# A nanobody interface with a Marispirochaeta WGR domain-containing protein

The target was a WGR domain-containing protein from Marispirochaeta.

Target sequence: MIITFFKEDAKGSFWYYSVHDRQGNLFTEYALTVVWGREPNAGREKVYLYESAREMDRALRSILRKKVSQGYKVLYRFARNKRYIALLQEFDFHAV

Starting nanobody, numbered sequentially like the target: EVQLQASGGGLVQAGGSLRLSCAASGSVIRILFMAWYRQSPGKERELVAKSLAGRISYADSVKGRFTISNDAAKNTVDLQMNSLKPEDTAVYYCNAFAPVESSGYFYDAFVWGQGTQVTVSS

A model of the two together, with the target as the first chain:
């Protein structure tokens, strides 16, 4: 799963905030990676670890809710797992 | 593992044209953001053109002469440069932001290409 939010500032700068899962997390299967920054930079990254899918999904919903309330638009989203597809469908995102 | 490869630079007379191309390698799903920068000796890298989800902007110095475009079939970002001037002489760099799928997982790639030299003679 990946979802990338974006926002343009008054100067026209592209700001992004991405949430994805990553292969090869050494400590748990339940991890979200958040990447955020401003073009043209690679940005900053943080990995959040969870003890269960339930805790991870709760955290993901909280992130998504916050980004929608902050007026971010969805630049891109992609999911193959039915659980992620259903979770993302709970939200009324503003698309580009 | 995503790489950008810029090409199409060279030597051209003032008033001439060049087309730069930036090809994305690896498991790129599609390019969502693309930009061209340039850097002349002793100067800072400056934005030339950018595209974000089809929204295009240009530096004032190149408006009406340069056109950025995307070729989704080739996974390339092109910069058509017309009416070239000696002051356009620089190393041109491409930069892209794209989602990637590898081994069933998704992540973002925000990548710089190698530079390509453009030289415009009087």

All structures and binding outcomes were computed, and none was measured.

## CDR2 and CDR3 against the target's strands and loops

Here L52N, F97T and S103T together lowered predicted binding sharply against the starting design, which served as the first reference. In the binder, L52 had rested against target F6, E8, F14 and L75, and F97 against target T4, F14, Y16 and L75, while S103 had no stable contact. The variant could not be placed reliably. Putting polar side chains into two largely hydrophobic sites was a plausible cause, though the mutations were not separated.

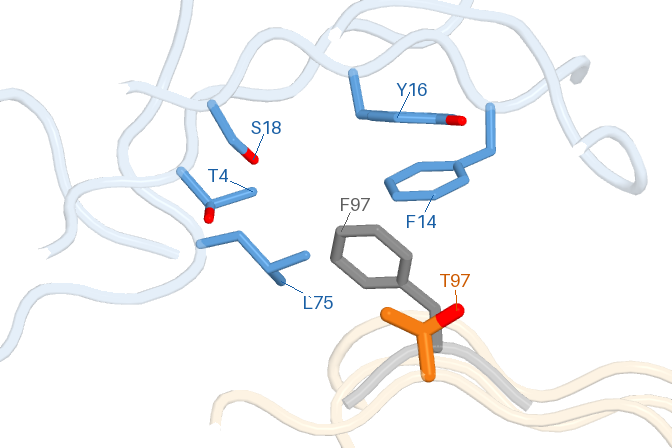
F97T laid onto the earlier pose near target T4, F14, Y16 and L75, with the old side chain gray, the new one orange and target residues blue. The close-ups each come from a single predicted structure, whose polar contacts are dashed; the text counts only contacts that most of the models share.

When it came to F97L with Y105F, modelled binding got worse. Leucine at 97 still reached target F14 and Y16 but no longer T4 or L75. Phenylalanine at 105 kept the tyrosine's contacts with target R22 and Q23 and added G24. The reduced coverage at 97 was the more apparent cost, although the missing hydroxyl at 105 may also have mattered.

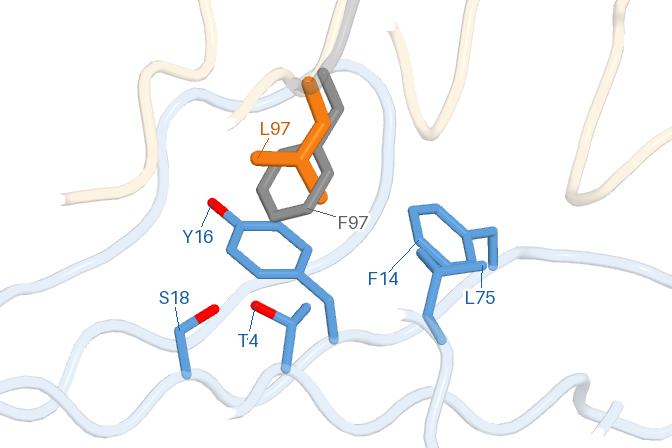
F97L beside target T4, F14, Y16, S18 and L75.

When E101D, Y105F and F110I were applied, predicted binding went down. Binder E101 had formed a salt bridge with target R80, and F110 had lain against the target loop of E39, P40 and N41. A shorter acid or the loss of a flat ring could have weakened these contacts, but the pose was too uncertain to assign a cause.

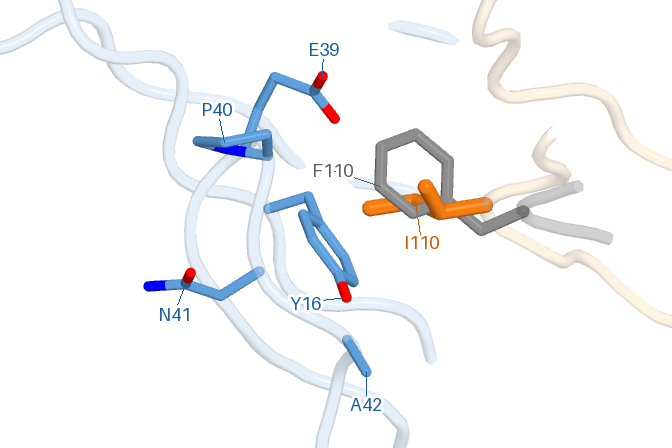
F110I near target Y16 and the loop from E39 to A42.

The computation for N95D with F110L gave much weaker binding and no dependable pose. Binder N95 had only grazed target P40. The pair removed the ring at 110 and introduced a negative charge near the loop bearing target E39, and either could have been unfavorable.

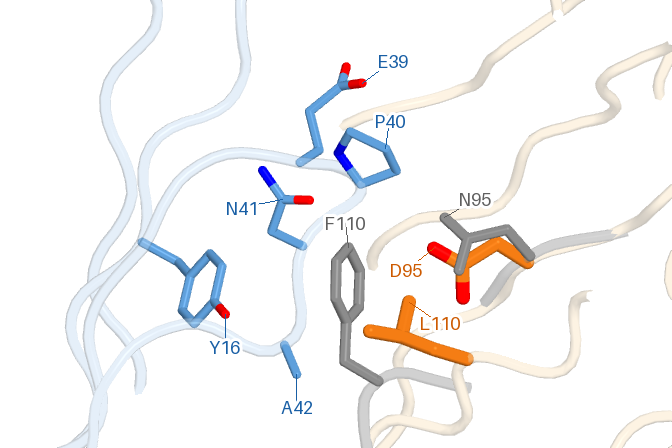
F110L and N95D laid onto the earlier pose near target Y16, E39, P40 and N41.

The next design carried L52E alone, which severely hurt predicted binding. No reliable pose remained. Glutamate was probably ill suited to the site leucine had filled, since it would bury a charge among target F6, F14 and L75, close to the like charge of target E8.

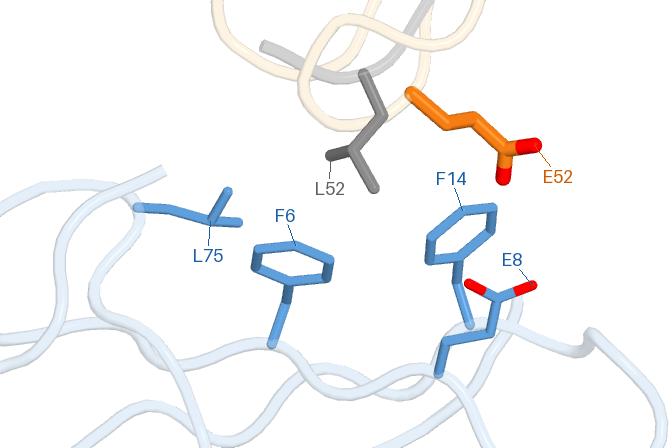
L52E among target F6, E8, F14 and L75.

Here L52I, Y105F and F110L lowered computed binding greatly, leaving the placement of the binder uncertain. All of the new side chains were hydrophobic, which suggested that this property alone was insufficient. The earlier branching of isoleucine at 52, or the lost hydroxyl at 105 or ring at 110, could each have spoiled the fit.

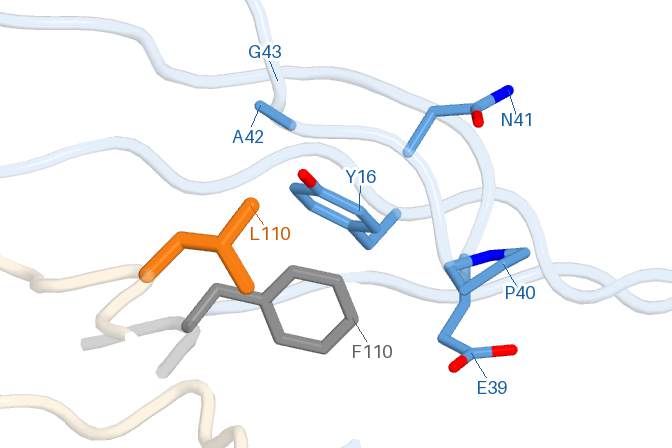
F110L near target Y16 and the loop from E39 to G43.

## CDR1 and the aromatic and charged contacts

As for R30P in CDR1, predicted binding stayed about where it was, so the reference was retained. Arginine had only brushed target L75 and Y76, and proline made no lasting contact. Target Y76 lost its contact with binder L32 but gained one with binder D108. Position 30 appeared peripheral in this design.

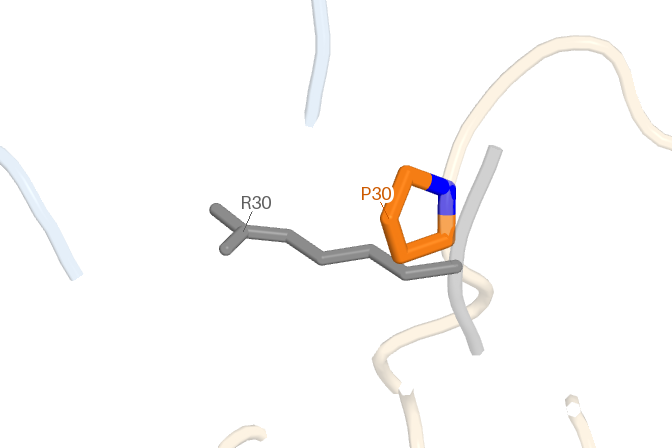
R30P, with the old binder laid onto the new pose and no target residue near enough to be drawn.

With F97E applied, modelled binding fell steeply and the pose became unreliable. The phenylalanine had covered a largely nonpolar surface formed by target T4, F14, Y16 and L75. A carboxylate there would presumably shed water without finding a compensating charge. This single mutation showed that position 97 was sensitive in its own right.

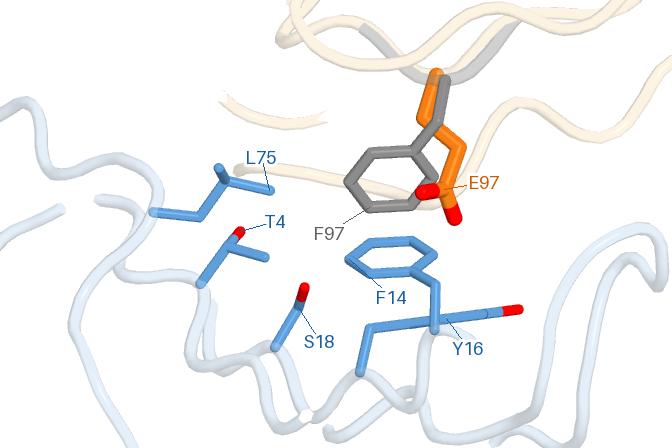
F97E laid onto the earlier pose beside target T4, F14, Y16 and L75.

The computed result for K50Q was far weaker binding, with no trustworthy pose. Binder K50 had formed a salt bridge with target E39 and a hydrogen bond to the backbone of target G12. Glutamine can donate hydrogen bonds but is shorter and neutral, so the lysine's charge and reach were probably both useful.

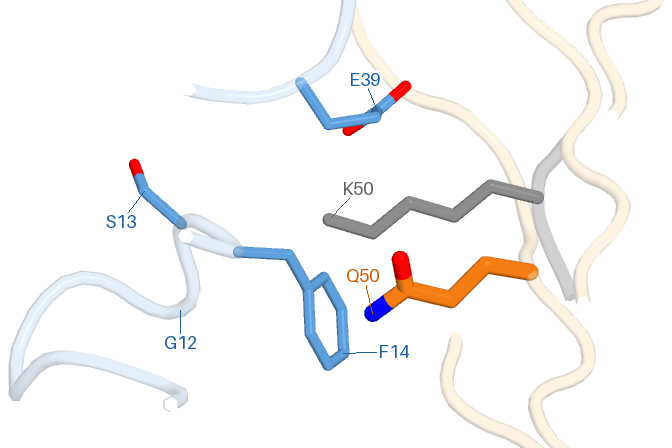
K50Q near target G12, S13, F14 and E39.

Another design combined F97T, E101W and D108Y, and these hurt predicted binding badly. Binder D108 had touched target I2 and hydrogen bonded to target T4 and S18, a site where tyrosine may have been too bulky. The design also gave up the ring at 97 and the acid facing target R80. Without a credible pose, these effects could not be distinguished.

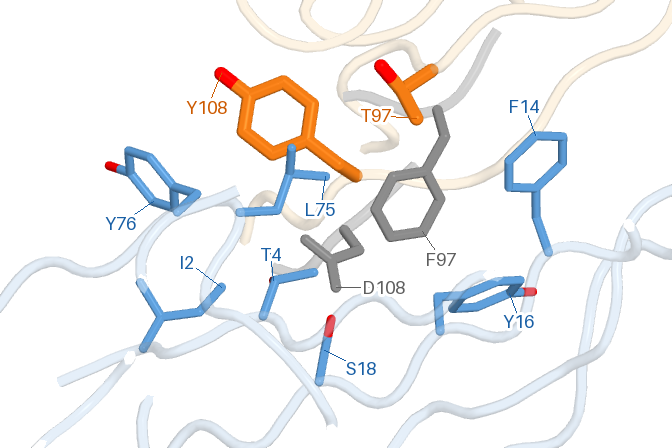
D108Y and F97T near target I2, T4, F14, Y16 and S18.

Here R55K kept predicted binding roughly steady and was not carried forward. Lysine preserved the salt bridge to target E8 but lost the arginine's additional packing against that residue. Either positive side chain appeared adequate.

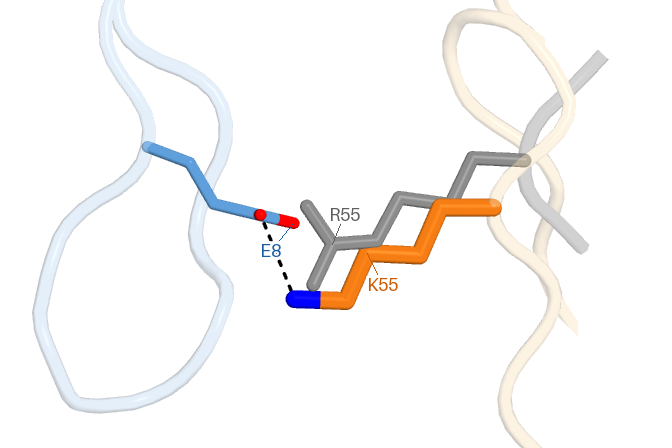
R55K beside target E8.

When it came to I29V with R55K, modelled binding again stayed close to the reference, and neither mutation was kept. Valine lost the marginal contact of binder I29 with target F78, lysine again paired with target E8, and binder D108 gained packing against target T4. The contact at 29 seemed dispensable.

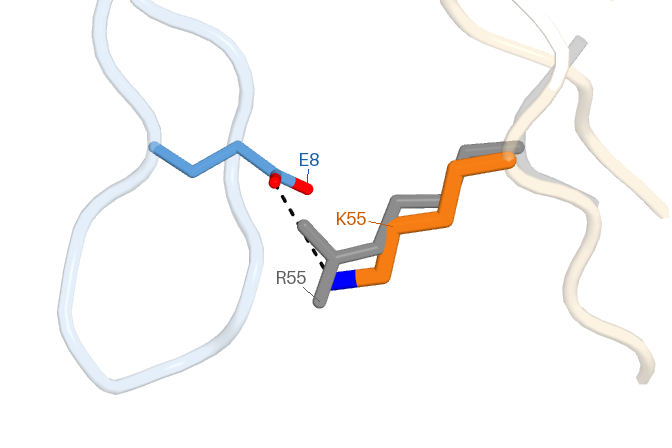
R55K and target E8 in the double mutant.

## The CDR3 loop and its neighbors

Once N95E, D108S and F110H were applied, expected binding dropped markedly and no convincing pose emerged. Serine may have been too short to bridge target T4 and S18. Glutamate added a charge near target P40, and histidine offered that loop a more polar ring than phenylalanine. Any of these could have contributed.

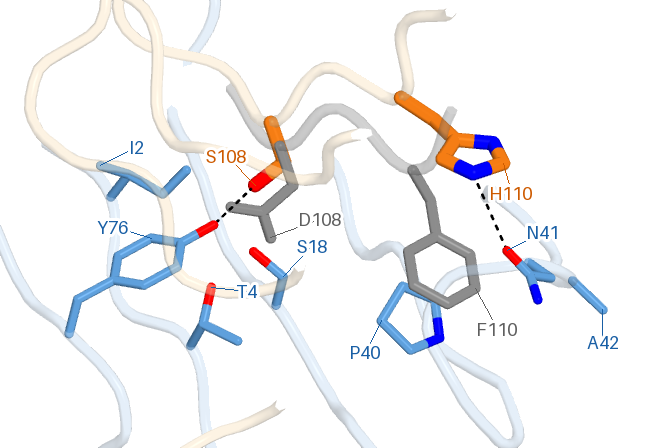
F110H and D108S near target T4, S18, P40 and N41.

For Y107L, the computation gave essentially unaltered binding, and the reference stood. Tyrosine had leaned on target H20, whereas leucine met target R22 instead. Exchanging one neighbor for another apparently cost little, so an aromatic ring was not essential here.

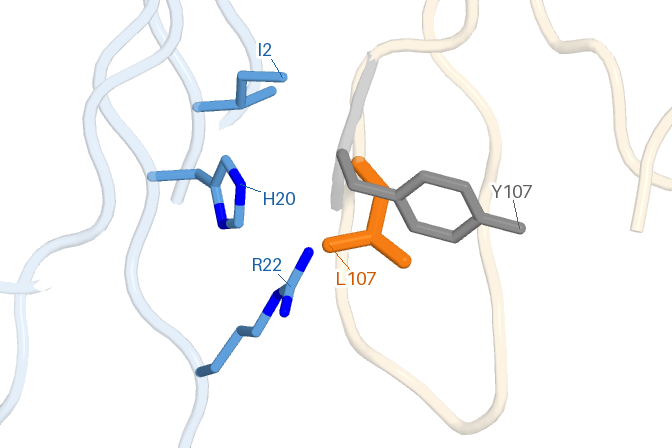
Y107L near target I2, H20 and R22.

The following design carried D108N, which helped predicted binding and became the new reference. Asparagine kept the hydrogen bonds to target T4 and S18 but lost the contact with target I2, while binder N95 settled against target P40. Threonine and serine hydroxyls offer no countercharge to aspartate. A neutral amide of similar size could plausibly bond to them at a lower cost of desolvation.

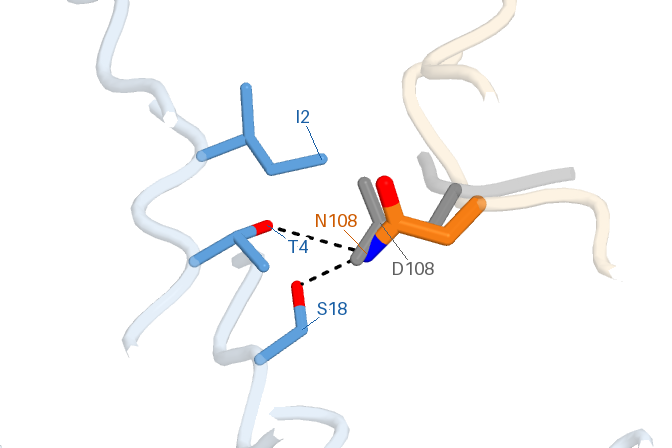
D108N beside target I2, T4 and S18.

Here R30S, I56T and P99V raised computed binding further, and all were carried into the new reference. Valine at 99 kept the proline's contact with target Y76 and reached target I2. Serine at 30 lay against target Y76, which arginine had only skimmed, and position 56 made no stable contact before or after.

The surrounding interface also shifted. Binder L32 gained target T4, binder Y105 gained target D21, and the backbone of binder G104 hydrogen bonded to target R80. Meanwhile, binder F97 lost target L75, and the salt bridge from binder E101 to target R80 disappeared. Removing the proline may have let CDR3 reseat, but no mutation could be credited individually.

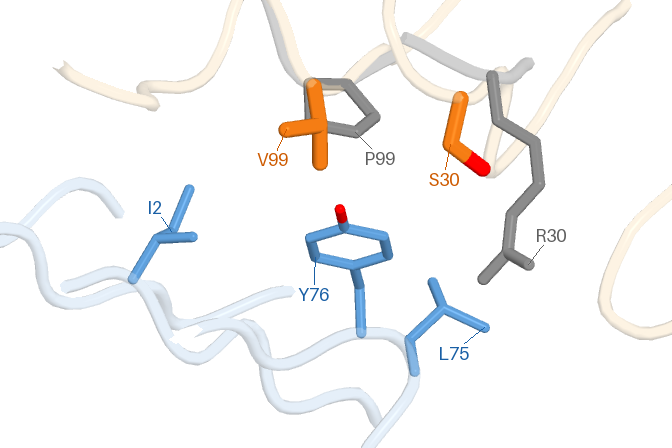
P99V and R30S near target I2, L75 and Y76.

As for S30R with Y107W, predicted binding got better, and this design became the reference. The restored arginine contacted target Y76, as serine had. Tryptophan lay against target H20 and R22, both of which tyrosine had by then reached, and binder V99 lost target I2. The contacts did not explain the gain. A broader ring against histidine and arginine was one possibility, but the return of R30 could also have contributed.

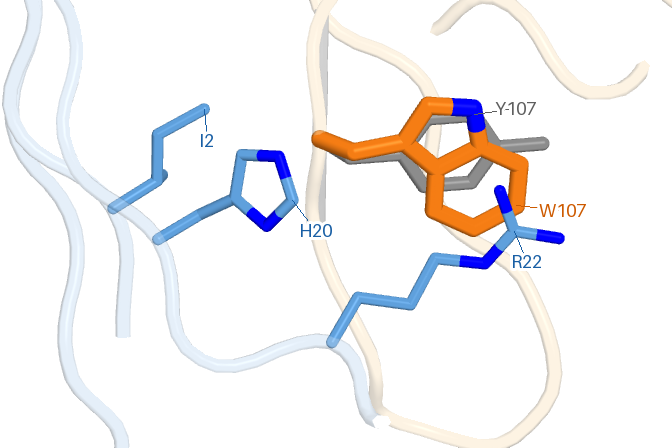
Y107W near target I2, H20 and R22.

When F106L was applied to this reference, modelled binding went down. Leucine touched target I2 and F78 just as phenylalanine had, although binder N95 lost its contact with target P40. The smaller aliphatic side chain may have covered this hydrophobic patch less completely, and it could not offer an aromatic interaction to target F78.

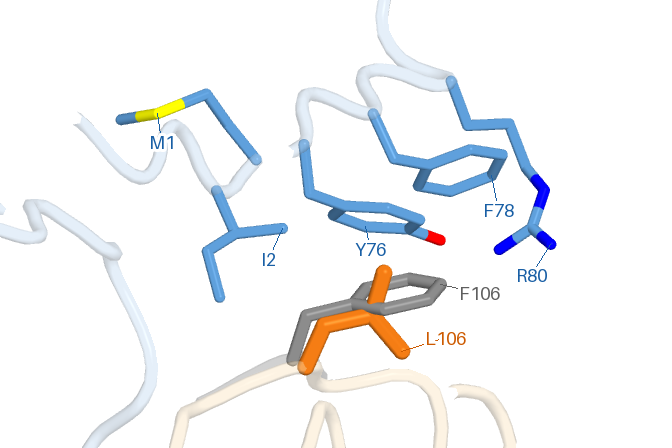
F106L among target M1, I2, Y76, F78 and R80.

The computed outcome for F97W was much weaker binding. Tryptophan kept target T4 and Y16 and reached S18, but lost F14. Elsewhere, binder L52 lost target E8, binder N95 lost target P40, and binder F110 lost target F14, while binder R55 came close to the like charge of target K73. The larger ring probably displaced the binder. Together with the smaller and charged replacements, this suggested a site closely matched to phenylalanine.

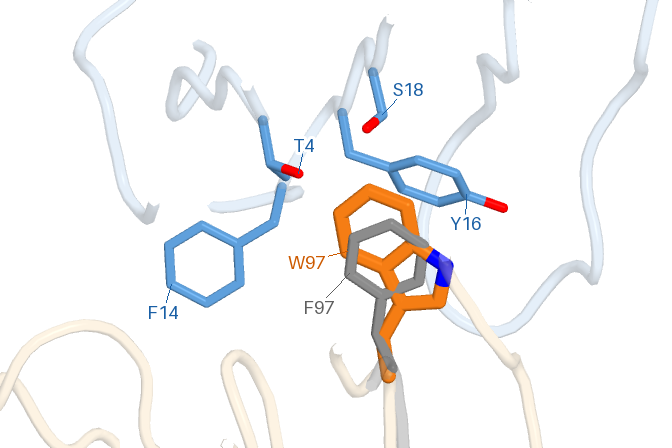
F97W beside target T4, F14, Y16 and S18.

## The interface as a whole

The best design was the reference established by S30R and Y107W. It differed from the start by I56T, P99V, Y107W and D108N, and had a confidently modelled interface with far stronger predicted binding.

Final sequence: EVQLQASGGGLVQAGGSLRLSCAASGSVIRILFMAWYRQSPGKERELVAKSLAGRTSYADSVKGRFTISNDAAKNTVDLQMNSLKPEDTAVYYCNAFAVVESSGYFWNAFVWGQGTQVTVSS

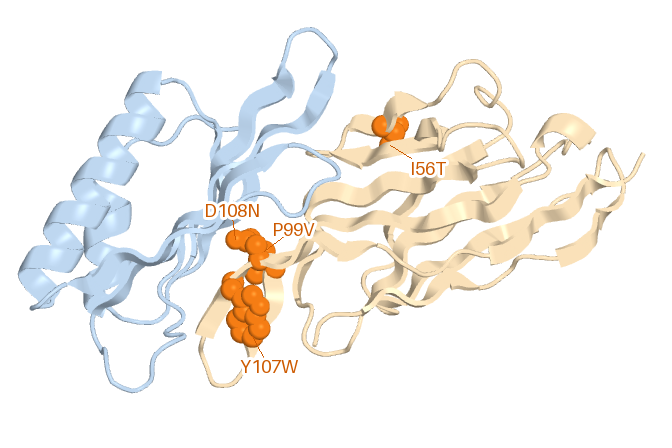
The final complex, with the target pale blue, the binder pale orange and side chains that differ from the start shown as orange spheres.

The predictions favored closely fitted nonpolar side chains on the target's strands: leucine at binder position 52 against target F6, F14 and L75, phenylalanine at 97 against target T4, F14 and Y16, and phenylalanine at 106 against target I2 and F78. Every design that replaced binder F110, beside the target's P40 loop, also fared worse, although that position was never changed alone.

Among the polar contacts, they favored lysine at binder position 50 for target E39 and the G12 backbone, and asparagine over aspartate at 108 for target T4 and S18. Either arginine or lysine served at 55, opposite target E8. Valine at 99 against target Y76 and tryptophan at 107 against target H20 and R22 belonged to improved designs, but only in combination with other mutations. The clearest changes to avoid were an acid at 52 or 97, a larger ring at 97, leucine in place of the ring at 106, and loss of the lysine at 50.